The target was a thioredoxin domain-containing protein from Archaea.

Target sequence: MYDGTDQGYPKILFFSSTHCGPCAPIAEVLKRINFSMFGKKLRIEKISIDIDENRELTQKYQITSVPTLIIADKRLSVNITEEEIIDAVLYAFISSVKI

Starting nanobody binder, numbered sequentially along its chain: EVQLVESGGGLVQPGGSLRLSCAASGFTSRYSLDYWVRQAPGKGLEWVATINSGTGSTYYVDSVKGRFTISRDNAKKSLYLQMNSLRAEDTAVYYCARLSLELSSSGLYFEPVQYRGQGTLVTVSS

In silico complex, binder last:
Amino acid sequence: MYDGTDQGYPKILFFSSTHCGPCAPIAEVLKRINFSMFGKKLRIEKISIDIDENRELTQKYQITSVPTLIIADKRLSVNITEEEIIDAVLYAFISSVKI
Amino acid sequence: EVQLVESGGGLVQPGGSLRLSCAASGFTSRYSLDYWVRQAPGKGLEWVATINSGTGSTYYVDSVKGRFTISRDNAKKSLYLQMNSLRAEDTAVYYCARLSLELSSSGLYFEPVQYRGQGTLVTVSS
């Protein structure tokens, strides 16, 4: 659906864990682009797969590795680049998929 | 001044093809998406296809996959939608659109801005 009714800014699910070396650079990229390009308006939810309360959500999105980003209907994992993140966020503004 | 101007709509029989064009001018942003949306009679807007200006990645709504192809000619600043195997349900006004990150009035951050042309009518009918 193309209507932008939930404020126009997408939610990003950032699946991570406590012993995930590559998660830190991704967190930094998300923070930087949110600040510099999106006015701090991106809703980034960090979801630790280590926490039992997140088991259902981790299973729902079938997360098999960290870091993994879910942005609308896009799944980014393995060698995630800043350009891919920006591309997925722009796409999410016009996507009918809500998360 | 920013402009998006569509052309190429018309009447076509089921199974036929049309190619829509969109001329874009006045845009300076490095980060943008070009896309097509359509509005069937009495219905809301439906996203159809997107091309990312930087990566060249393309995306389609399921109902048009394999039949429609979005493309862009950066030198001509033109966006295209090749529509093949057209069906009656593809009847709609088609709009060329762009989402562009543009510097805010304060100059301190970028904002997403959406632009849309005036549309071109596609009618698929026997």

Every structure and binding outcome described here was predicted by computation rather than measured.

## Trial 1

The first replacement was L to W at position 99, in the binder's CDR3 loop, where the leucine rested against the target's helical residues L90 and F93. Computed binding went down. The variant could not be placed on the target with confidence, so its contacts were unknown, although the large indole ring may have needed more room than this site offered. The starting design remained the baseline.

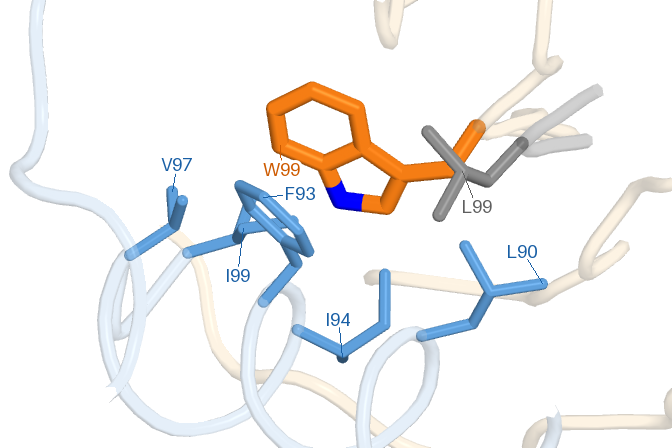
L to W at binder position 99 near target L90, F93 and I94, with the old side chain in gray, the new one in orange and target residues in blue. Throughout, dashed lines are the polar contacts of just the one model drawn; only those that persist from model to model count as bonds in the text.

## Trial 2

In CDR1, S to Y at position 32 replaced a serine that only grazed target L90. The variant came out far ahead in the prediction and became the baseline.

The tyrosine also made little contact with L90, so its own contacts did not explain the gain. The binder shifted, however: its N52 gained a hydrogen bond to the backbone of target D87, and its T55 gained contact with target E84 and a backbone hydrogen bond to D87. The ring may have acted indirectly, by changing how CDR2 met the target.

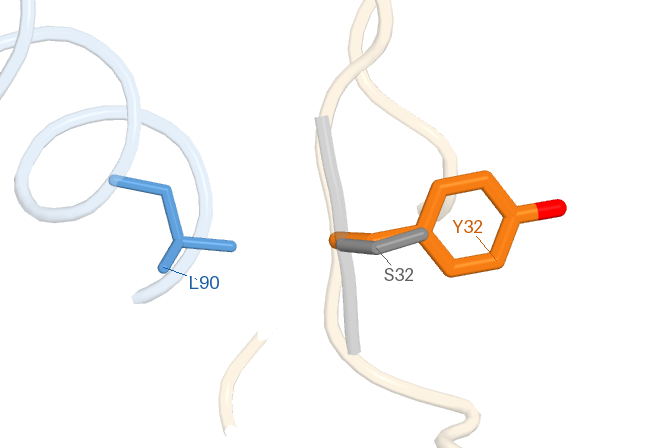
S to Y at binder position 32, beside target L90.

## Trial 3

This trial combined N to R at position 52 with Q to V at position 114. The asparagine had hydrogen-bonded to both the side chain and backbone of target D87, while the glutamine lay against target Y2. The predicted effect was strongly negative, and the baseline was kept.

Binder V114 still touched Y2, and R52 touched D87 without the hydrogen bonds. Nearby, binder T55 lost a hydrogen bond to D87 and its packing against target E83 and E84. Disruption of this polar network was a plausible cause, despite arginine's complementary charge, but neither replacement was tested alone.

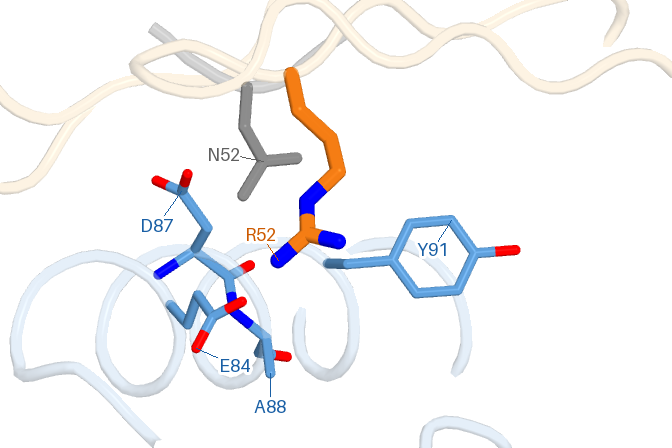
N to R at binder position 52, with target E84, D87 and Y91.

## Trial 4

Next came Y to L at position 32, where the tyrosine had only marginal contact with target L90. This replacement was expected to hurt binding and was not kept.

The leucine packed against target M37 and L90, but the binder moved. Although new contacts formed elsewhere, its Y31 left target M37 and I86, and its L33 left target Y91. Closer packing at one position had apparently come at the expense of its neighbours.

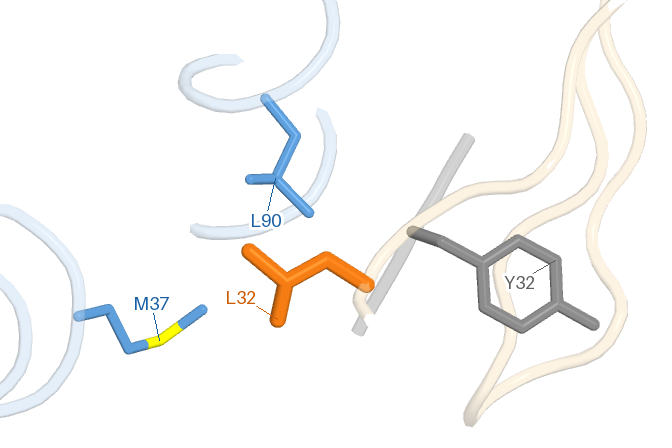
Y to L at binder position 32, near target M37 and L90.

## Trial 5

The replacement T to K at position 55 altered a CDR2 residue that lay against target E83, E84 and D87 and hydrogen-bonded to E83 and D87. Computed binding stayed about the same, leaving the baseline in place.

The lysine kept only the packing and backbone hydrogen bond with E83, and binder L33 lost contact with target Y91. No salt bridge formed, which may explain why a positive charge brought no advantage beside this acidic patch.

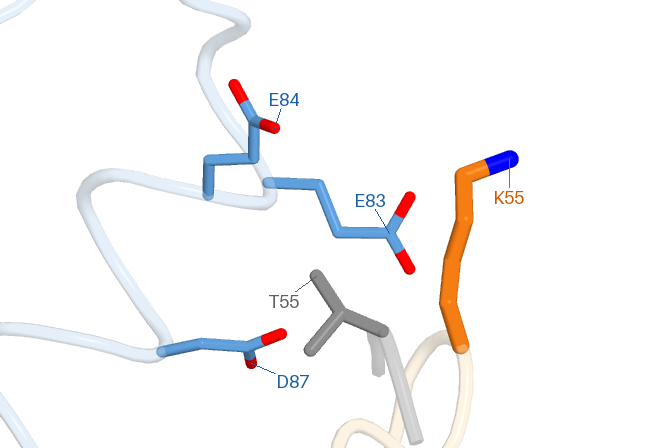
T to K at binder position 55, with target E83, E84 and D87.

## Trial 6

Two CDR2 replacements were made together, G to R at position 54 and Y to I at position 59. The glycine had scarcely reached target E83 and D87, whereas the tyrosine leaned on target K74 and Y91. The pair was expected to enhance affinity, and both entered the baseline.

In a shifted pose, binder R54 formed salt bridges with E83 and D87, and binder R30 also paired with E83. The isoleucine touched only Y91, and binder N52 lost part of its hold on D87. The new charge pairs may have outweighed these losses, though the contribution of each replacement was not isolated.

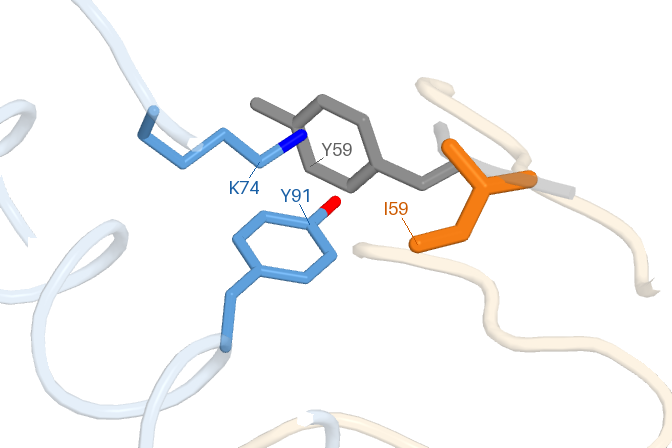
Y to I at binder position 59, beside target K74 and Y91.

## Trial 7

This trial made four replacements: N to T at position 52, R to L at position 54, I to Y at position 59 and Q to D at position 114. Beforehand, the asparagine hydrogen-bonded to target D87, the arginine paired with target E83 and D87, the isoleucine touched target Y91, and the glutamine had no consistent partner. Computed binding went up, and all four were carried forward.

The binder shifted again. Its T52 packed against and hydrogen-bonded to D87, while its L54 lay across target E83, I86 and D87, with a backbone hydrogen bond to D87. Binder Y59 regained target K74. Binder D114 touched target M1 and Y2 and hydrogen-bonded to the Y2 backbone, a role suited to a carboxylate. Together, the added packing and hydrogen bonds seemed to more than repay the lost salt bridges, but no single replacement could be credited.

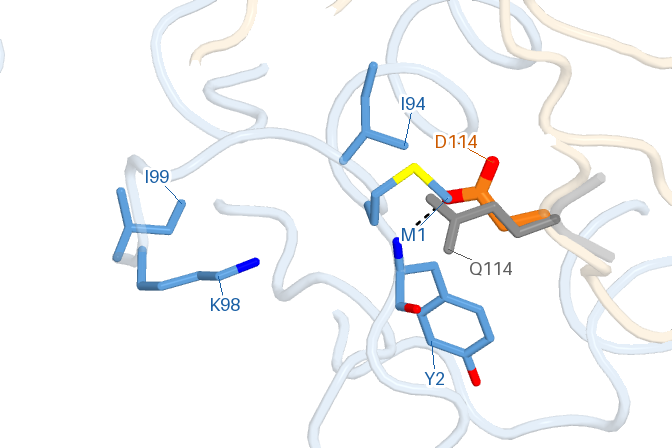
Q to D at binder position 114, with target M1, Y2 and I94.

## Trial 8

Here Y to S at position 32 restored the starting residue, removing a ring that still only brushed target L90. The predicted effect was neutral, and the baseline retained its tyrosine.

The serine made similarly slight contact. The contrast with trial 2 suggested that the value of tyrosine depended on its surroundings: once positions 52, 54 and 114 had changed, the binder may no longer have needed its indirect support.

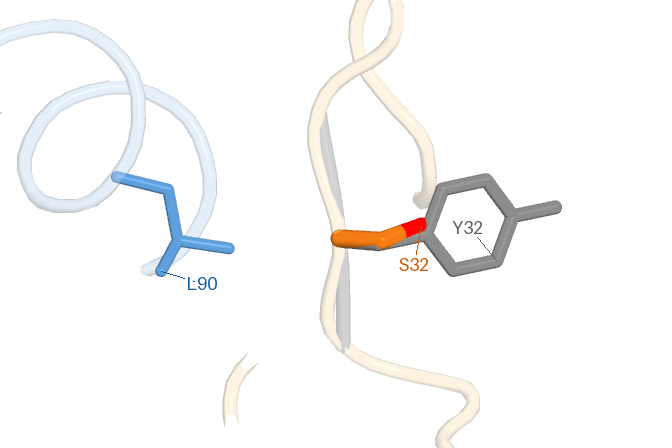
Y to S at binder position 32, beside target L90.

## Trial 9

The replacement T to K at position 55 was repeated on the newer baseline, in which the threonine touched target E83 and E84 and hydrogen-bonded to target D87. The variant came out about level in the prediction and was not adopted.

The lysine lay against E83, E84 and D87 and preserved the backbone hydrogen bond to D87, again without a salt bridge. As in trial 5, the threonine hydroxyl appeared dispensable, perhaps because backbone bonding to this helix persisted.

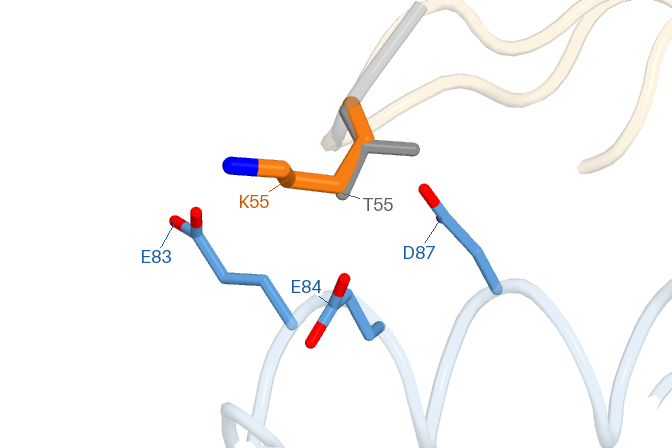
T to K at binder position 55, near target E83, E84 and D87.

## Trial 10

The replacements were Y to E at position 31, Y to F at position 32, L to K at position 33 and Y to L at position 59. Binder Y31 had covered target M37 and I86, and Y32 had skimmed target L90. Binder L33 had sat against target L90, Y91 and I94, and Y59 against target K74 and Y91. Computed binding went down sharply, so the baseline stood.

No reliable arrangement of the complex emerged. Placing charges at positions 31 and 33 was a likely problem, because a nonpolar surface cannot compensate a charged group for the water it loses. The other replacements may also have contributed.

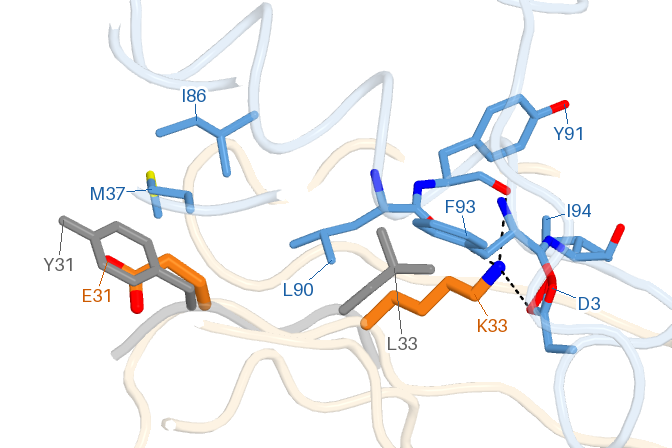
L to K at binder position 33 and Y to E at position 31, with target M37, I86, L90, Y91 and I94.

## Trial 11

In CDR3, P to L at position 112 accompanied D to L at position 114. The proline had nestled against the target aromatics Y2, Y9 and F93, while the aspartate touched target M1 and Y2 and bonded to the Y2 backbone. The pair was expected to reduce affinity and was set aside.

Binder L112 kept the aromatic partners, but L114 had no lasting contact. Binder L99 also lost target Y2 and L90, and Y35 lost target M1. The missing hydrogen bond, the loss of proline's rigidity, or both may have loosened this region.

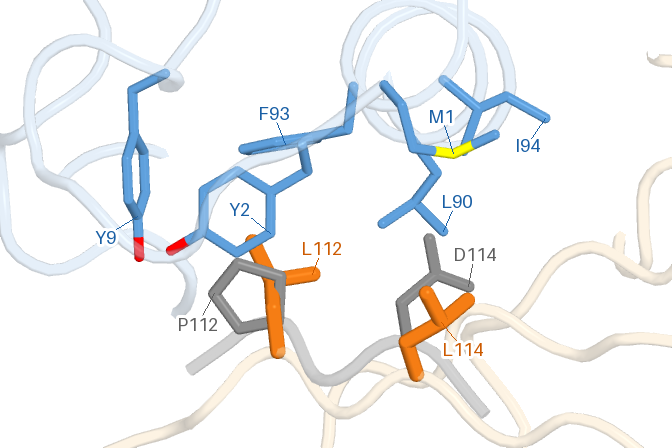
P to L at binder position 112 and D to L at position 114, with target M1, Y2, Y9 and F93.

## Trial 12

A single replacement, L to R at position 33, changed the leucine that lay against target L90, Y91 and I94. The variant came out behind in the prediction, and the baseline was unchanged.

The arginine hydrogen-bonded to the backbone of target L90, Y91 and F93 and packed against L90 and F93, but binder Y35 lost target M1 and I94. The new hydrogen bonds probably could not offset the cost of disturbing the packing and bringing a charge onto a hydrophobic surface.

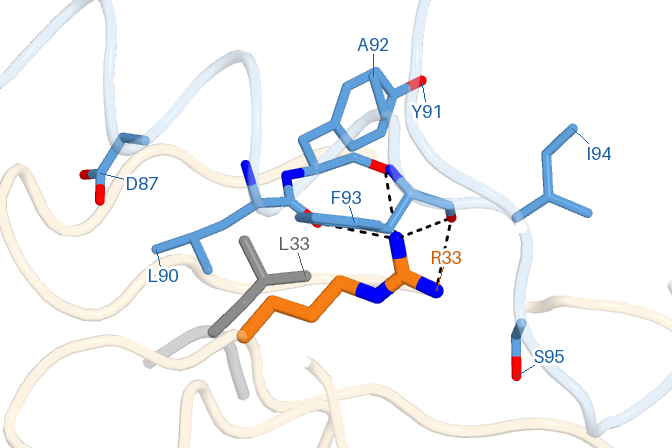
L to R at binder position 33, near target L90, Y91, F93 and I94.

## Trial 13

This trial paired Y to D at position 31 with Y to R at position 35. The first tyrosine had contacted target M37 and I86, and the second target M1 and I94. The combination was expected to hurt binding severely, and neither replacement was retained.

The binder's placement was too uncertain for contacts to be read. As in trial 10, charged groups had replaced side chains facing nonpolar residues, which suggested a similar penalty without showing which position mattered more.

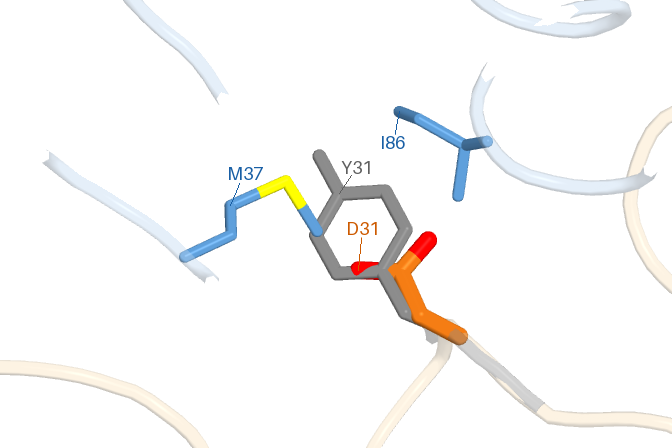
Y to D at binder position 31, beside target M37 and I86.

## Trial 14

Four replacements were combined: L to V at position 33, T to V at position 50, T to Y at position 55 and L to W at position 101. Binder L33 had touched target L90, Y91 and I94, and T50 had touched target Y91. Binder T55 had engaged target E83, E84 and D87, and L101 had met target M37, F38 and L90. The variant fell far behind the baseline in the prediction and was dropped.

Neither valine reached Y91. Binder Y55 added a hydrogen bond to target T81, W101 exchanged target M37 for F93, and L54 lost its hold on target D87. The altered side-chain sizes may have spoiled the fit even without adding charge, although their individual effects could not be separated.

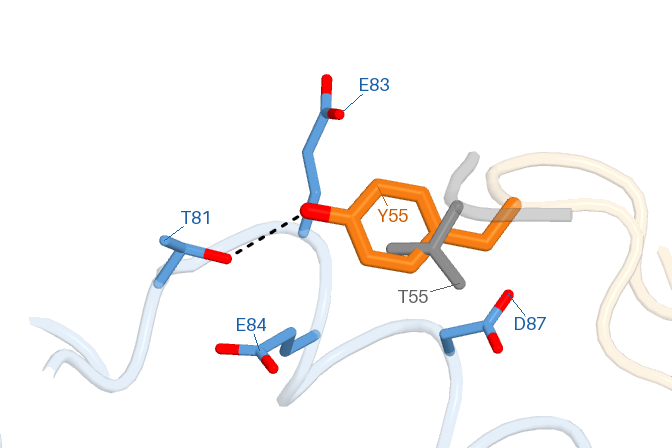
T to Y at binder position 55, with target T81, E83, E84 and D87.

## Trial 15

Here Y to Q at position 59 was joined by P to W at position 112. The tyrosine had rested on target K74 and Y91, and the proline on target Y2, Y9 and F93. The predicted effect was large and negative, so the baseline stayed.

Binder Q59 hydrogen-bonded to Y91 but lost K74, while W112 gained target F38 and L90 and lost Y2. The pose shifted, and binder L99 came away from Y2 and L90. The bulky tryptophan may have displaced this leucine, though removal of the ring at position 59 could also have mattered.

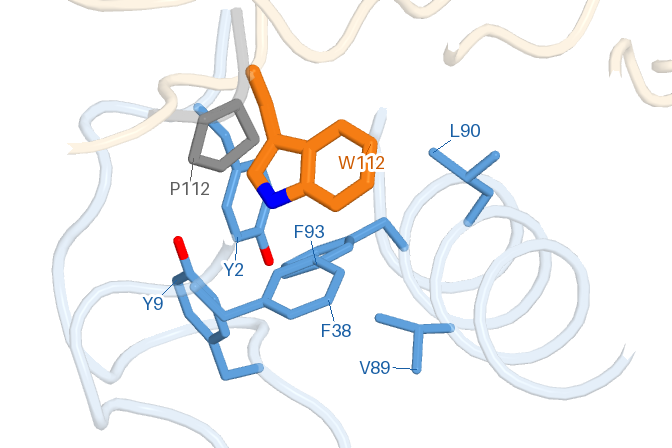
P to W at binder position 112, among target Y2, Y9, F38, L90 and F93.

## Trial 16

The replacement Y to F at position 109 removed the hydroxyl from a CDR3 tyrosine that touched G39 in a target loop. Computed binding was essentially unchanged, and the baseline was kept. The phenylalanine made no persistent contact, suggesting that the interaction with G39 had contributed little.

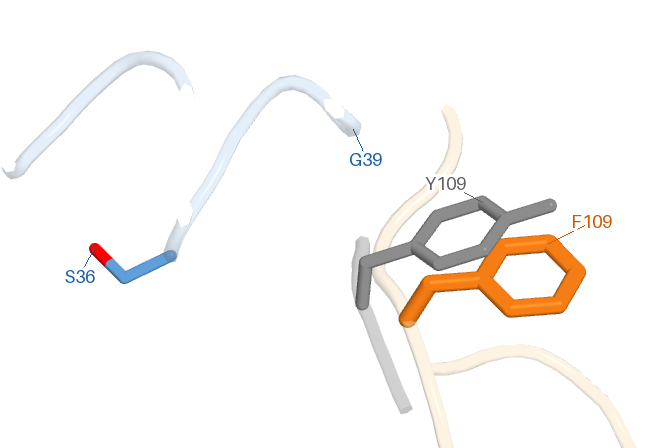
Y to F at binder position 109, near target S36 and G39.

## The resulting design

The best design was the baseline established in trial 7: EVQLVESGGGLVQPGGSLRLSCAASGFTSRYYLDYWVRQAPGKGLEWVATITSLTGSTYYVDSVKGRFTISRDNAKKSLYLQMNSLRAEDTAVYYCARLSLELSSSGLYFEPVDYRGQGTLVTVSS

It came out far ahead of the start in the prediction, with a confidently modelled interface. It carried S to Y at position 32, N to T at position 52, G to L at position 54 and Q to D at position 114.

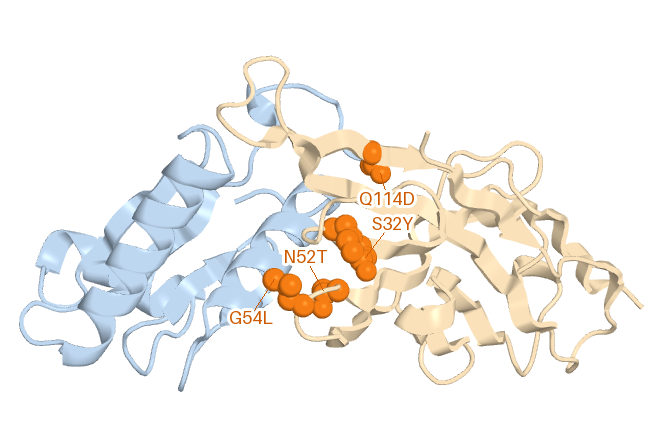
The whole final complex, with the target in pale blue, the binder in pale orange and the side chains that differ from the start as orange spheres.

The predictions favored nonpolar and aromatic side chains over the target's hydrophobic face, formed by M37, F38, I86, L90, Y91, F93 and I94 together with Y2 and Y9. The binder covered it with leucines at 33, 99 and 101, tyrosines at 31, 35 and 59, phenylalanine at 110 and proline at 112. Beside target E83, E84 and D87, the favored combination was a small hydrogen-bonding residue at binder position 52, leucine at 54 and backbone hydrogen bonding at 54 and 55. At the target's N terminus, it included an aspartate at binder position 114 to engage the backbone.

Binder positions 55 and 109 tolerated lysine and phenylalanine, respectively, and the preference at 32 depended on context. The predictions disfavored arginine at 33 and leucine at 32. They also went against combinations that put charge at 31 or 35, arginine at 52, or nonpolar residues at 114. Above the hydrophobic face, larger side chains were best avoided: every variant with tryptophan at 99, 101 or 112 had lower computed binding.